The target was a transposase of the IS3/IS911 family from Bacillota, or possibly a single domain of it.

Target sequence: MRIKGVRKNLTLEDRVEVVKHYLEISRDYSETAIKFEVSYQQVYQWVQKYNKFGVDGLIDRRGKRKAEDELTEVEKLKLNIKLLEAKNRRIELENAFLKKLNELEGV

Starting nanobody (VHH), numbered sequentially along the chain: QVQLVESGGGLVQAGGSLRLSCVVSGSVLNPIAVGWYRQAPGKQRELVAAITVSGETKYVDSVKGRFTISKDNAKKTVYLQMNSLKPEDTADYFCNLVSGPDMRNSVWGQGTQVTVSS

The target's site combined a C-terminal helical stretch, running from about Arg90 to Glu105, with a helix and loop region around Ile25 and Arg27. All structures and binding outcomes here were computed, so each is a prediction rather than a measurement. Every edit was made to the binder, on the best design so far, called the template.

## Step 1: S54L

Ser54 in CDR2 hydrogen-bonded to the target's Glu94, including through the backbone. S54L seemed to enhance predicted affinity greatly. Leucine kept the backbone bond and packed against the target's Arg27, Arg90, Ile91 and Glu94. Long charged side chains have nonpolar stems, and covering these along with Ile91 probably outweighed the lost polar bond. This became the template.

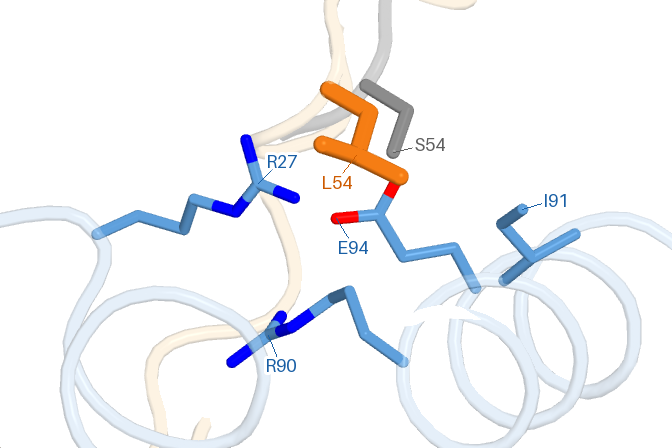
S54L beside the target's Arg27, Arg90, Ile91 and Glu94, with the old side chain gray, the new one orange and target residues blue. Only one of the repeated predictions is pictured each time, with dashes for its possible hydrogen bonds; the text goes by what most predictions agree on, which may be fewer bonds.

## Step 2: T52S + L54P

In CDR2, Thr52 hydrogen-bonded to the target's Glu94 and lay against Glu94 and Leu98, while Leu54 held its new contacts. Here's what the pair did in the model: it lowered affinity sharply. No reliable bound arrangement emerged. Serine lacks threonine's methyl, and proline restricts the backbone and has no amide hydrogen to donate, so either could have been responsible.

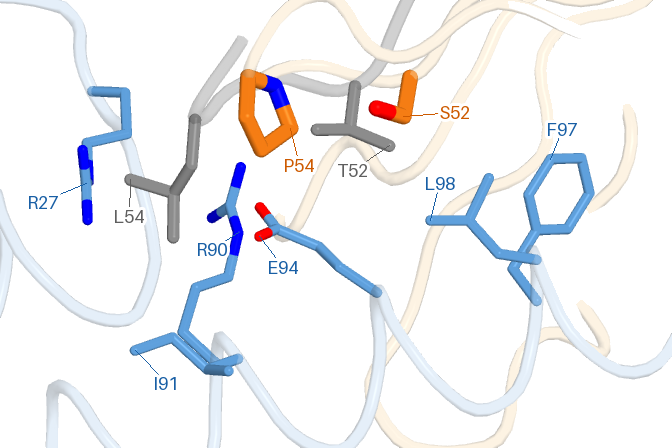
T52S + L54P near the target's Arg90, Ile91, Glu94 and Leu98.

## Step 3: A50L + P101V

Ala50 in CDR2 only grazed the target's Phe97 and Leu101, and Pro101 in CDR3 hardly reached the target's Leu93. The variant's affinity was estimated to be higher than the template's, and both edits were carried forward.

Leu50 packed against Phe97 and Leu101, while the binder's Val101 stayed marginal. The binder's Lys58 traded its polar links with the target's Asn102 and Glu105 for packing on Leu98 and Val107. Filling a hydrophobic gap at position 50 was a plausible explanation, though neither edit was tested alone.

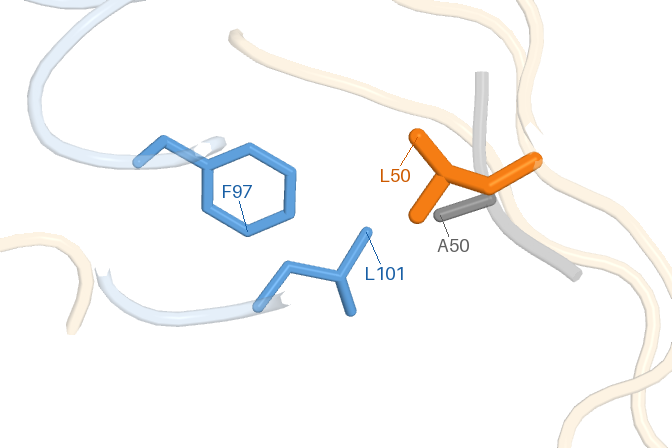
A50L beside the target's Phe97 and Leu101.

## Step 4: T52Y + V53D

Thr52 bonded to the target's Glu94 and touched Leu98. Its neighbor Val53 rested on the target's Arg27 and made a backbone hydrogen bond to Glu94. Carrying both edits, the binder was predicted to bind far worse than the template. Its placement became uncertain. Tyrosine may have been too bulky, or aspartate unwelcome near Glu94, but the two effects could not be separated.

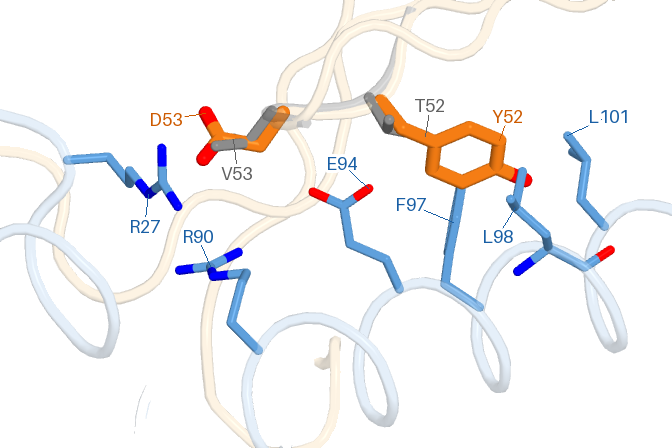
T52Y + V53D laid onto the template's pose, near the target's Arg27, Glu94 and Leu98.

## Step 5: K58R

Lys58 in CDR2 lay across the target's Leu98 and Val107. Benchmarked against the template, K58R ranked about equally for predicted binding. Arginine kept those contacts and also reached the target's Leu101. One long, flexible, positive side chain apparently served as well as another, and the template kept lysine.

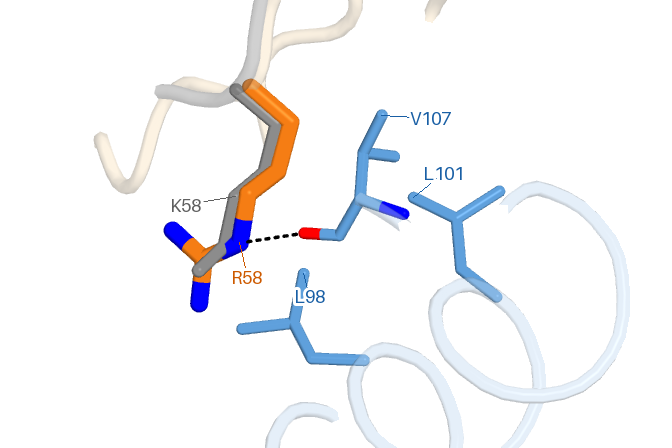
K58R with the target's Leu98, Leu101 and Val107.

## Step 6: L54S

This edit restored the original serine where Leu54 packed on the target's Arg90, Ile91 and Glu94. When L54S was modeled, the complex was destabilized. Serine regained its extra hydrogen bond to Glu94 but gave up the packing, and the binder's Val53 lost its backbone bond to Glu94. As in step 1, nonpolar coverage appeared to be worth more than a hydroxyl.

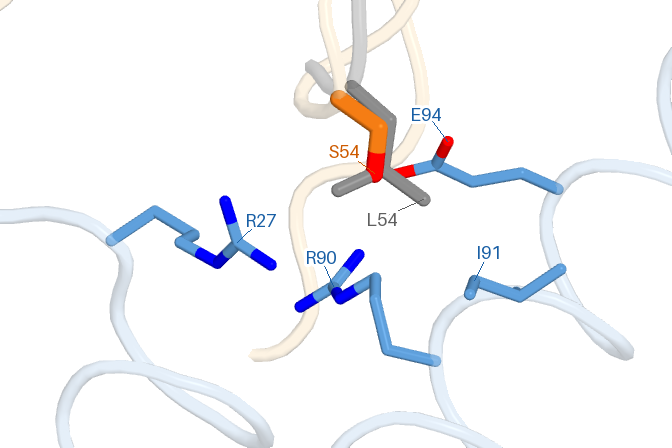
L54S among the target's Arg27, Arg90, Ile91 and Glu94.

## Step 7: T52N

Here Thr52, with its hydrogen bond to the target's Glu94 and its contact with Leu98, was changed alone. T52N seemed to diminish predicted affinity severely. The model no longer settled on a dependable complex. Asparagine can also donate hydrogen bonds, so polarity alone was apparently not enough. Threonine's compact, branched shape may have placed a hydroxyl and a methyl just where they were needed.

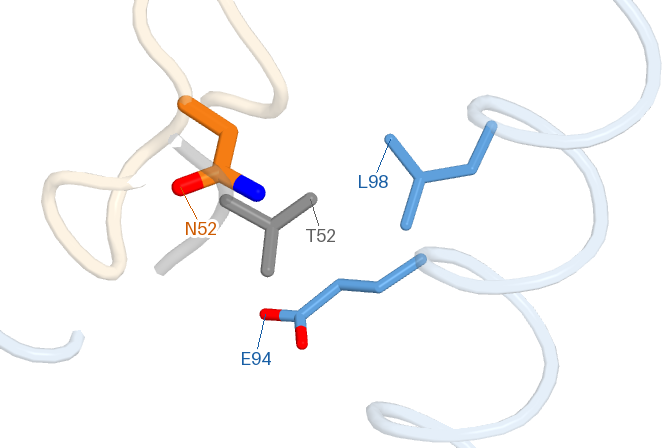
T52N next to the target's Glu94 and Leu98.

## Step 8: L54Q

Glutamine replaced Leu54, which covered the target's Arg90, Ile91 and Glu94. Here's what L54Q did to this binder: it lowered computed affinity. Gln54 hydrogen-bonded to the target's Arg27 and stayed on Glu94, but lost Arg90 and Ile91. A side chain of similar size with a polar tip evidently could not make up for leucine's hydrophobic contact.

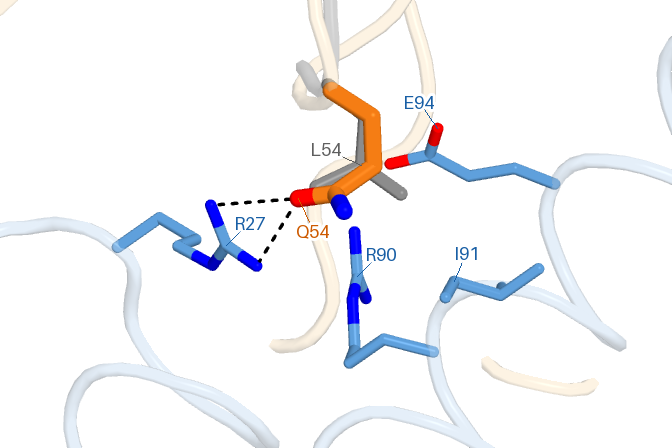
L54Q near the target's Arg27, Arg90, Ile91 and Glu94.

## Step 9: N30F

Asn30 in CDR1 held the target's Ile25 through a backbone-to-backbone hydrogen bond. The N30F variant's affinity was estimated to be higher than the template's. Phenylalanine preserved that bond and packed against the target's Glu24, Ile25 and Leu93. The ring probably helped by bridging the two parts of the site with a broad nonpolar surface. N30F joined the template.

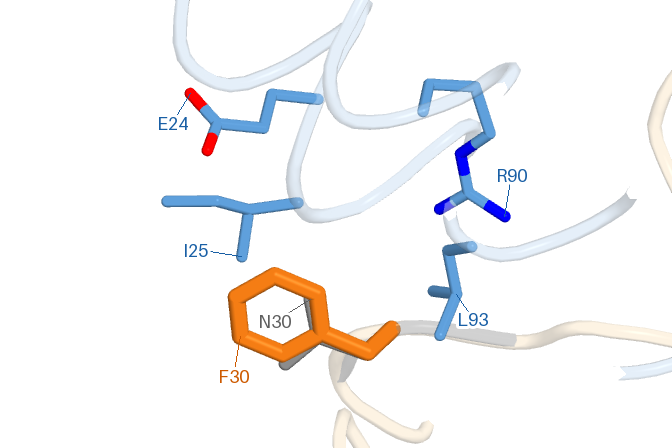
N30F with the target's Glu24, Ile25, Arg90 and Leu93.

## Step 10: V53Q

Val53 leaned on the target's Arg27 and bonded to Glu94 through its backbone. Carrying V53Q, the binder was expected to bind much like the template. Glutamine reproduced both interactions, suggesting that this position did not need a hydrophobic side chain. Valine stayed.

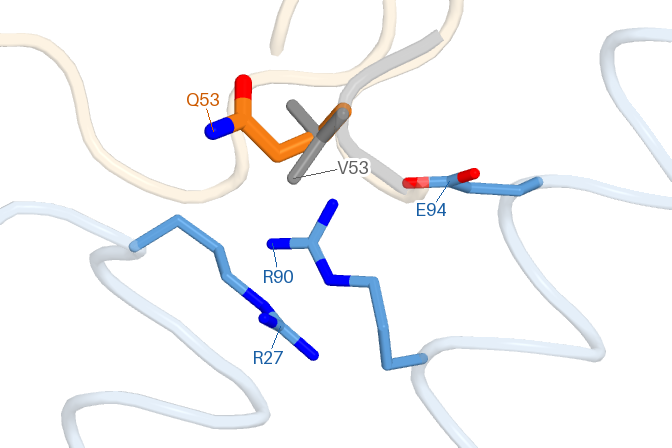
V53Q beside the target's Arg27, Arg90 and Glu94.

## Step 11: L29I + V53A

Leu29 in CDR1 packed on the target's Ile25, and Val53 on the target's Arg27. Benchmarked against the template, this variant ranked far lower for predicted binding. Ile29 made no consistent contact, and Ala53 kept only the backbone bond to Glu94, although the binder's Leu54 now reached Arg27. Isoleucine's earlier branching and alanine's short reach could each have cost packing, and neither was isolated.

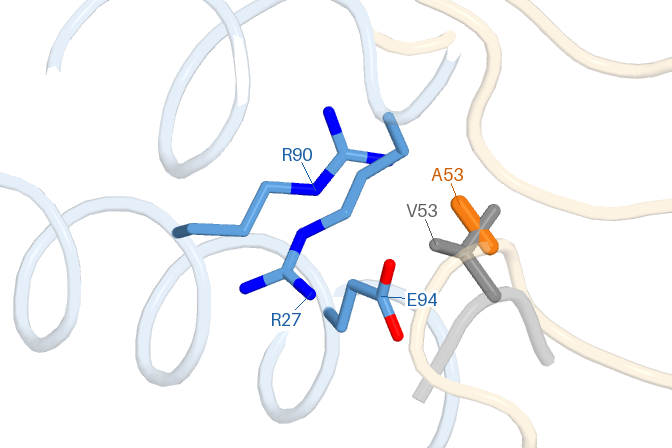
V53A near the target's Arg27, Arg90 and Glu94.

## Step 12: L54D

This edit put a negative charge where Leu54 met the target's Arg90, Ile91 and Glu94. When L54D was modeled, the complex became less stable. Aspartate formed a salt bridge with the target's Arg27, but sat close to the like-charged Glu94 and lost Arg90 and Ile91. The backbone bonds from binder positions 53 and 54 to Glu94 also disappeared. Those costs probably exceeded the value of the salt bridge.

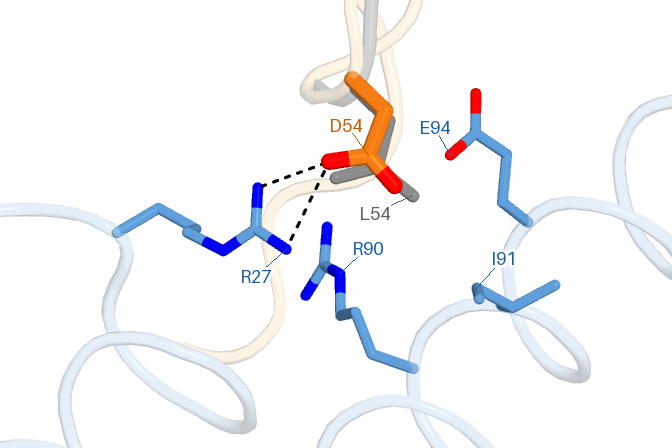
L54D with the target's Arg27, Arg90, Ile91 and Glu94.

## Step 13: L54E

A longer acid then replaced Leu54 against the same target residues, Arg90, Ile91 and Glu94. L54E seemed to reduce predicted affinity greatly. Glutamate paired with the target's Arg27 and kept the backbone bond to Glu94, yet it too brought like charges together and left Arg90 and Ile91. Repulsion and lost packing were the likely causes, though the contacts did not explain why it fared worse than aspartate.

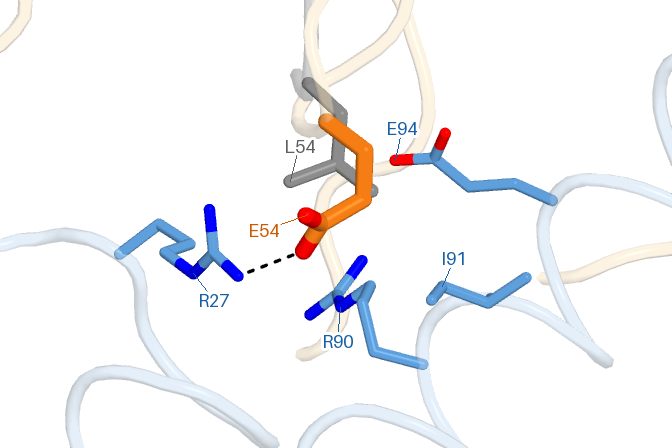
L54E among the target's Arg27, Arg90, Ile91 and Glu94.

## Step 14: F30Q + A33I

In CDR1, Phe30 covered the target's Glu24, Ile25 and Leu93, and Ala33 sat against the target's Phe97. Here's what the two edits did: they lowered modeled affinity steeply. No trustworthy pose was found. Losing the ring may have removed useful packing, and isoleucine may have crowded Phe97, but the blame could not be divided.

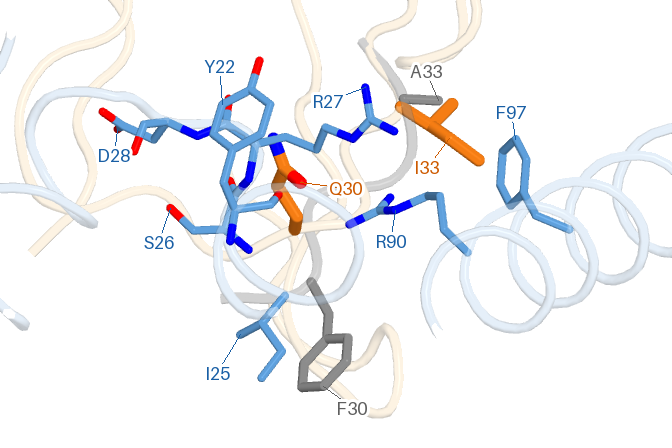
F30Q + A33I laid onto the template's pose, near the target's Ile25, Arg27, Arg90 and Phe97.

## Step 15: G100V

Gly100 in CDR3 only brushed the target's Leu93. The G100V variant's affinity was estimated to be far below the template's. It had no convincing bound pose, which so faint a contact did not explain. Glycine allows backbone angles and tight spaces that valine does not, so the edit may have distorted the loop.

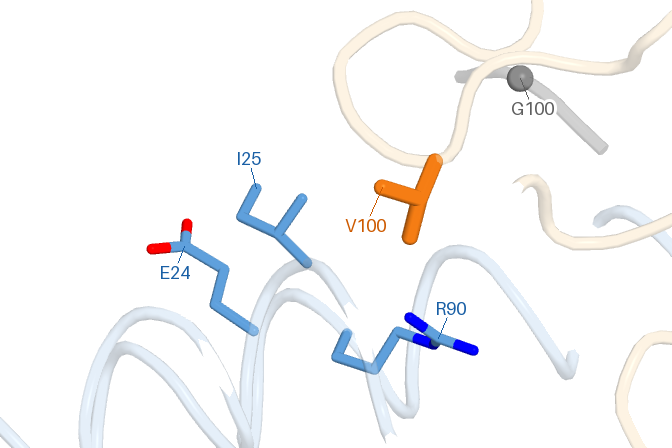
G100V with the target's Glu24, Ile25 and Arg90.

## Step 16: V53E

Val53 still touched the target's Arg27 and made its backbone bond to Glu94. Carrying V53E, the binder was predicted to bind about as well as the template. Glutamate kept both interactions without forming a salt bridge, and the binder's Pro31 gained contact with Arg27. As with glutamine, its stem apparently stood in for valine. The template was unchanged.

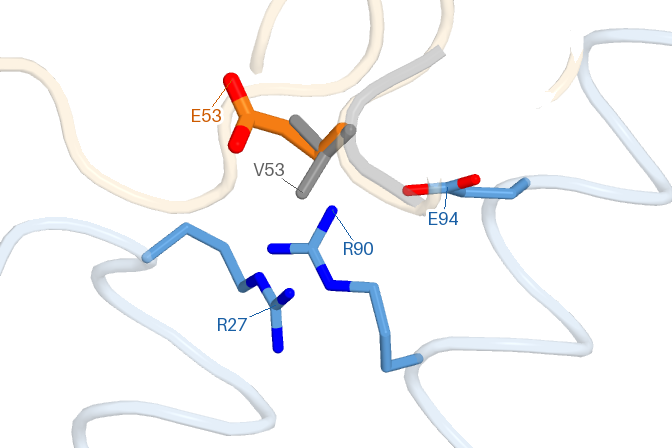
V53E beside the target's Arg27, Arg90 and Glu94.

## Step 17: K58Y

An aromatic ring replaced Lys58, which packed on the target's Leu98 and Val107. Benchmarked against the template, K58Y ranked much lower for predicted binding. Tyrosine left both residues for the target's Leu101 and Glu105. Given that arginine was tolerated, the position probably needed a flexible chain, a positive charge near Glu105, or both.

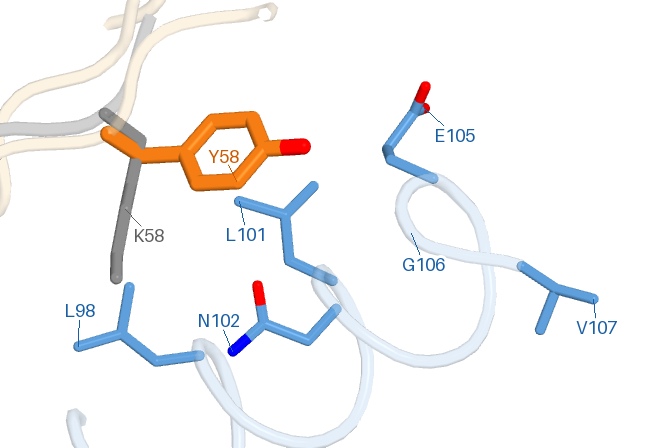
K58Y near the target's Leu98, Leu101, Glu105 and Val107.

## Step 18: L50A + M103G

Leu50 packed on the target's Phe97 and Leu101, and Met103 in CDR3 on the target's Ala96 and Phe97. When L50A + M103G was modeled, the complex was destabilized. Ala50 scarcely reached Leu101, and Gly103 had no lasting contact. The binder's Lys58 returned to the target's Asn102 and Glu105, leaving Leu98 and Val107. Reduced hydrophobic cover around Phe97 was the likely cause, with each edit's share unknown.

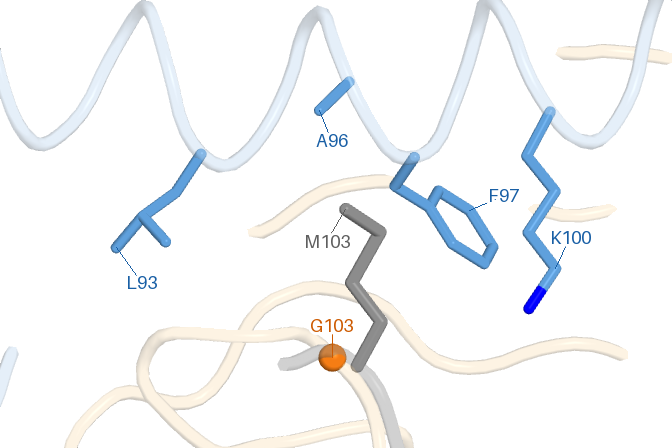
M103G beside the target's Leu93, Ala96, Phe97 and Lys100.

## What the predictions favored

The best design overall came from step 9. It carried N30F + A50L + S54L + P101V and was predicted to bind far better than the start, with a confidently modeled interface.

Final sequence: QVQLVESGGGLVQAGGSLRLSCVVSGSVLFPIAVGWYRQAPGKQRELVALITVLGETKYVDSVKGRFTISKDNAKKTVYLQMNSLKPEDTADYFCNLVSGVDMRNSVWGQGTQVTVSS

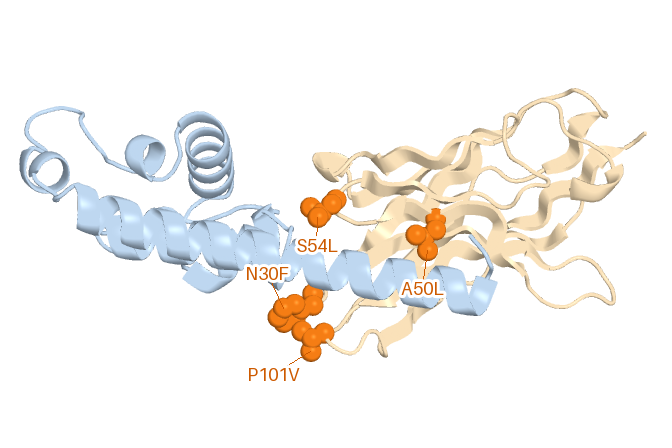
The final complex, with the target pale blue, the binder pale orange and side chains that differ from the start as orange spheres.

The predictions favored hydrophobic packing around a set of hydrogen bonds, which joined binder positions 52 to 54 to the target's Glu94, and the CDR1 backbone to the target's Ile25 and Arg90. The clearest preferences were leucine at binder position 54 against the target's Arg90 and Ile91, phenylalanine at 30 between Ile25 and Leu93, and threonine at 52. The binder's Leu29, Ala33, Leu50 and Met103 supplied further nonpolar contact with the target's Ile25 or Phe97, though they were only changed in pairs.

Binder position 53 accepted valine, glutamine or glutamate, and position 58 accepted lysine or arginine. The models argued against polar or acidic side chains at 54, even when these bonded to the target's Arg27. They also disfavored asparagine at 52, tyrosine at 58, and valine in place of the binder's Gly100, despite how little that glycine touched the target.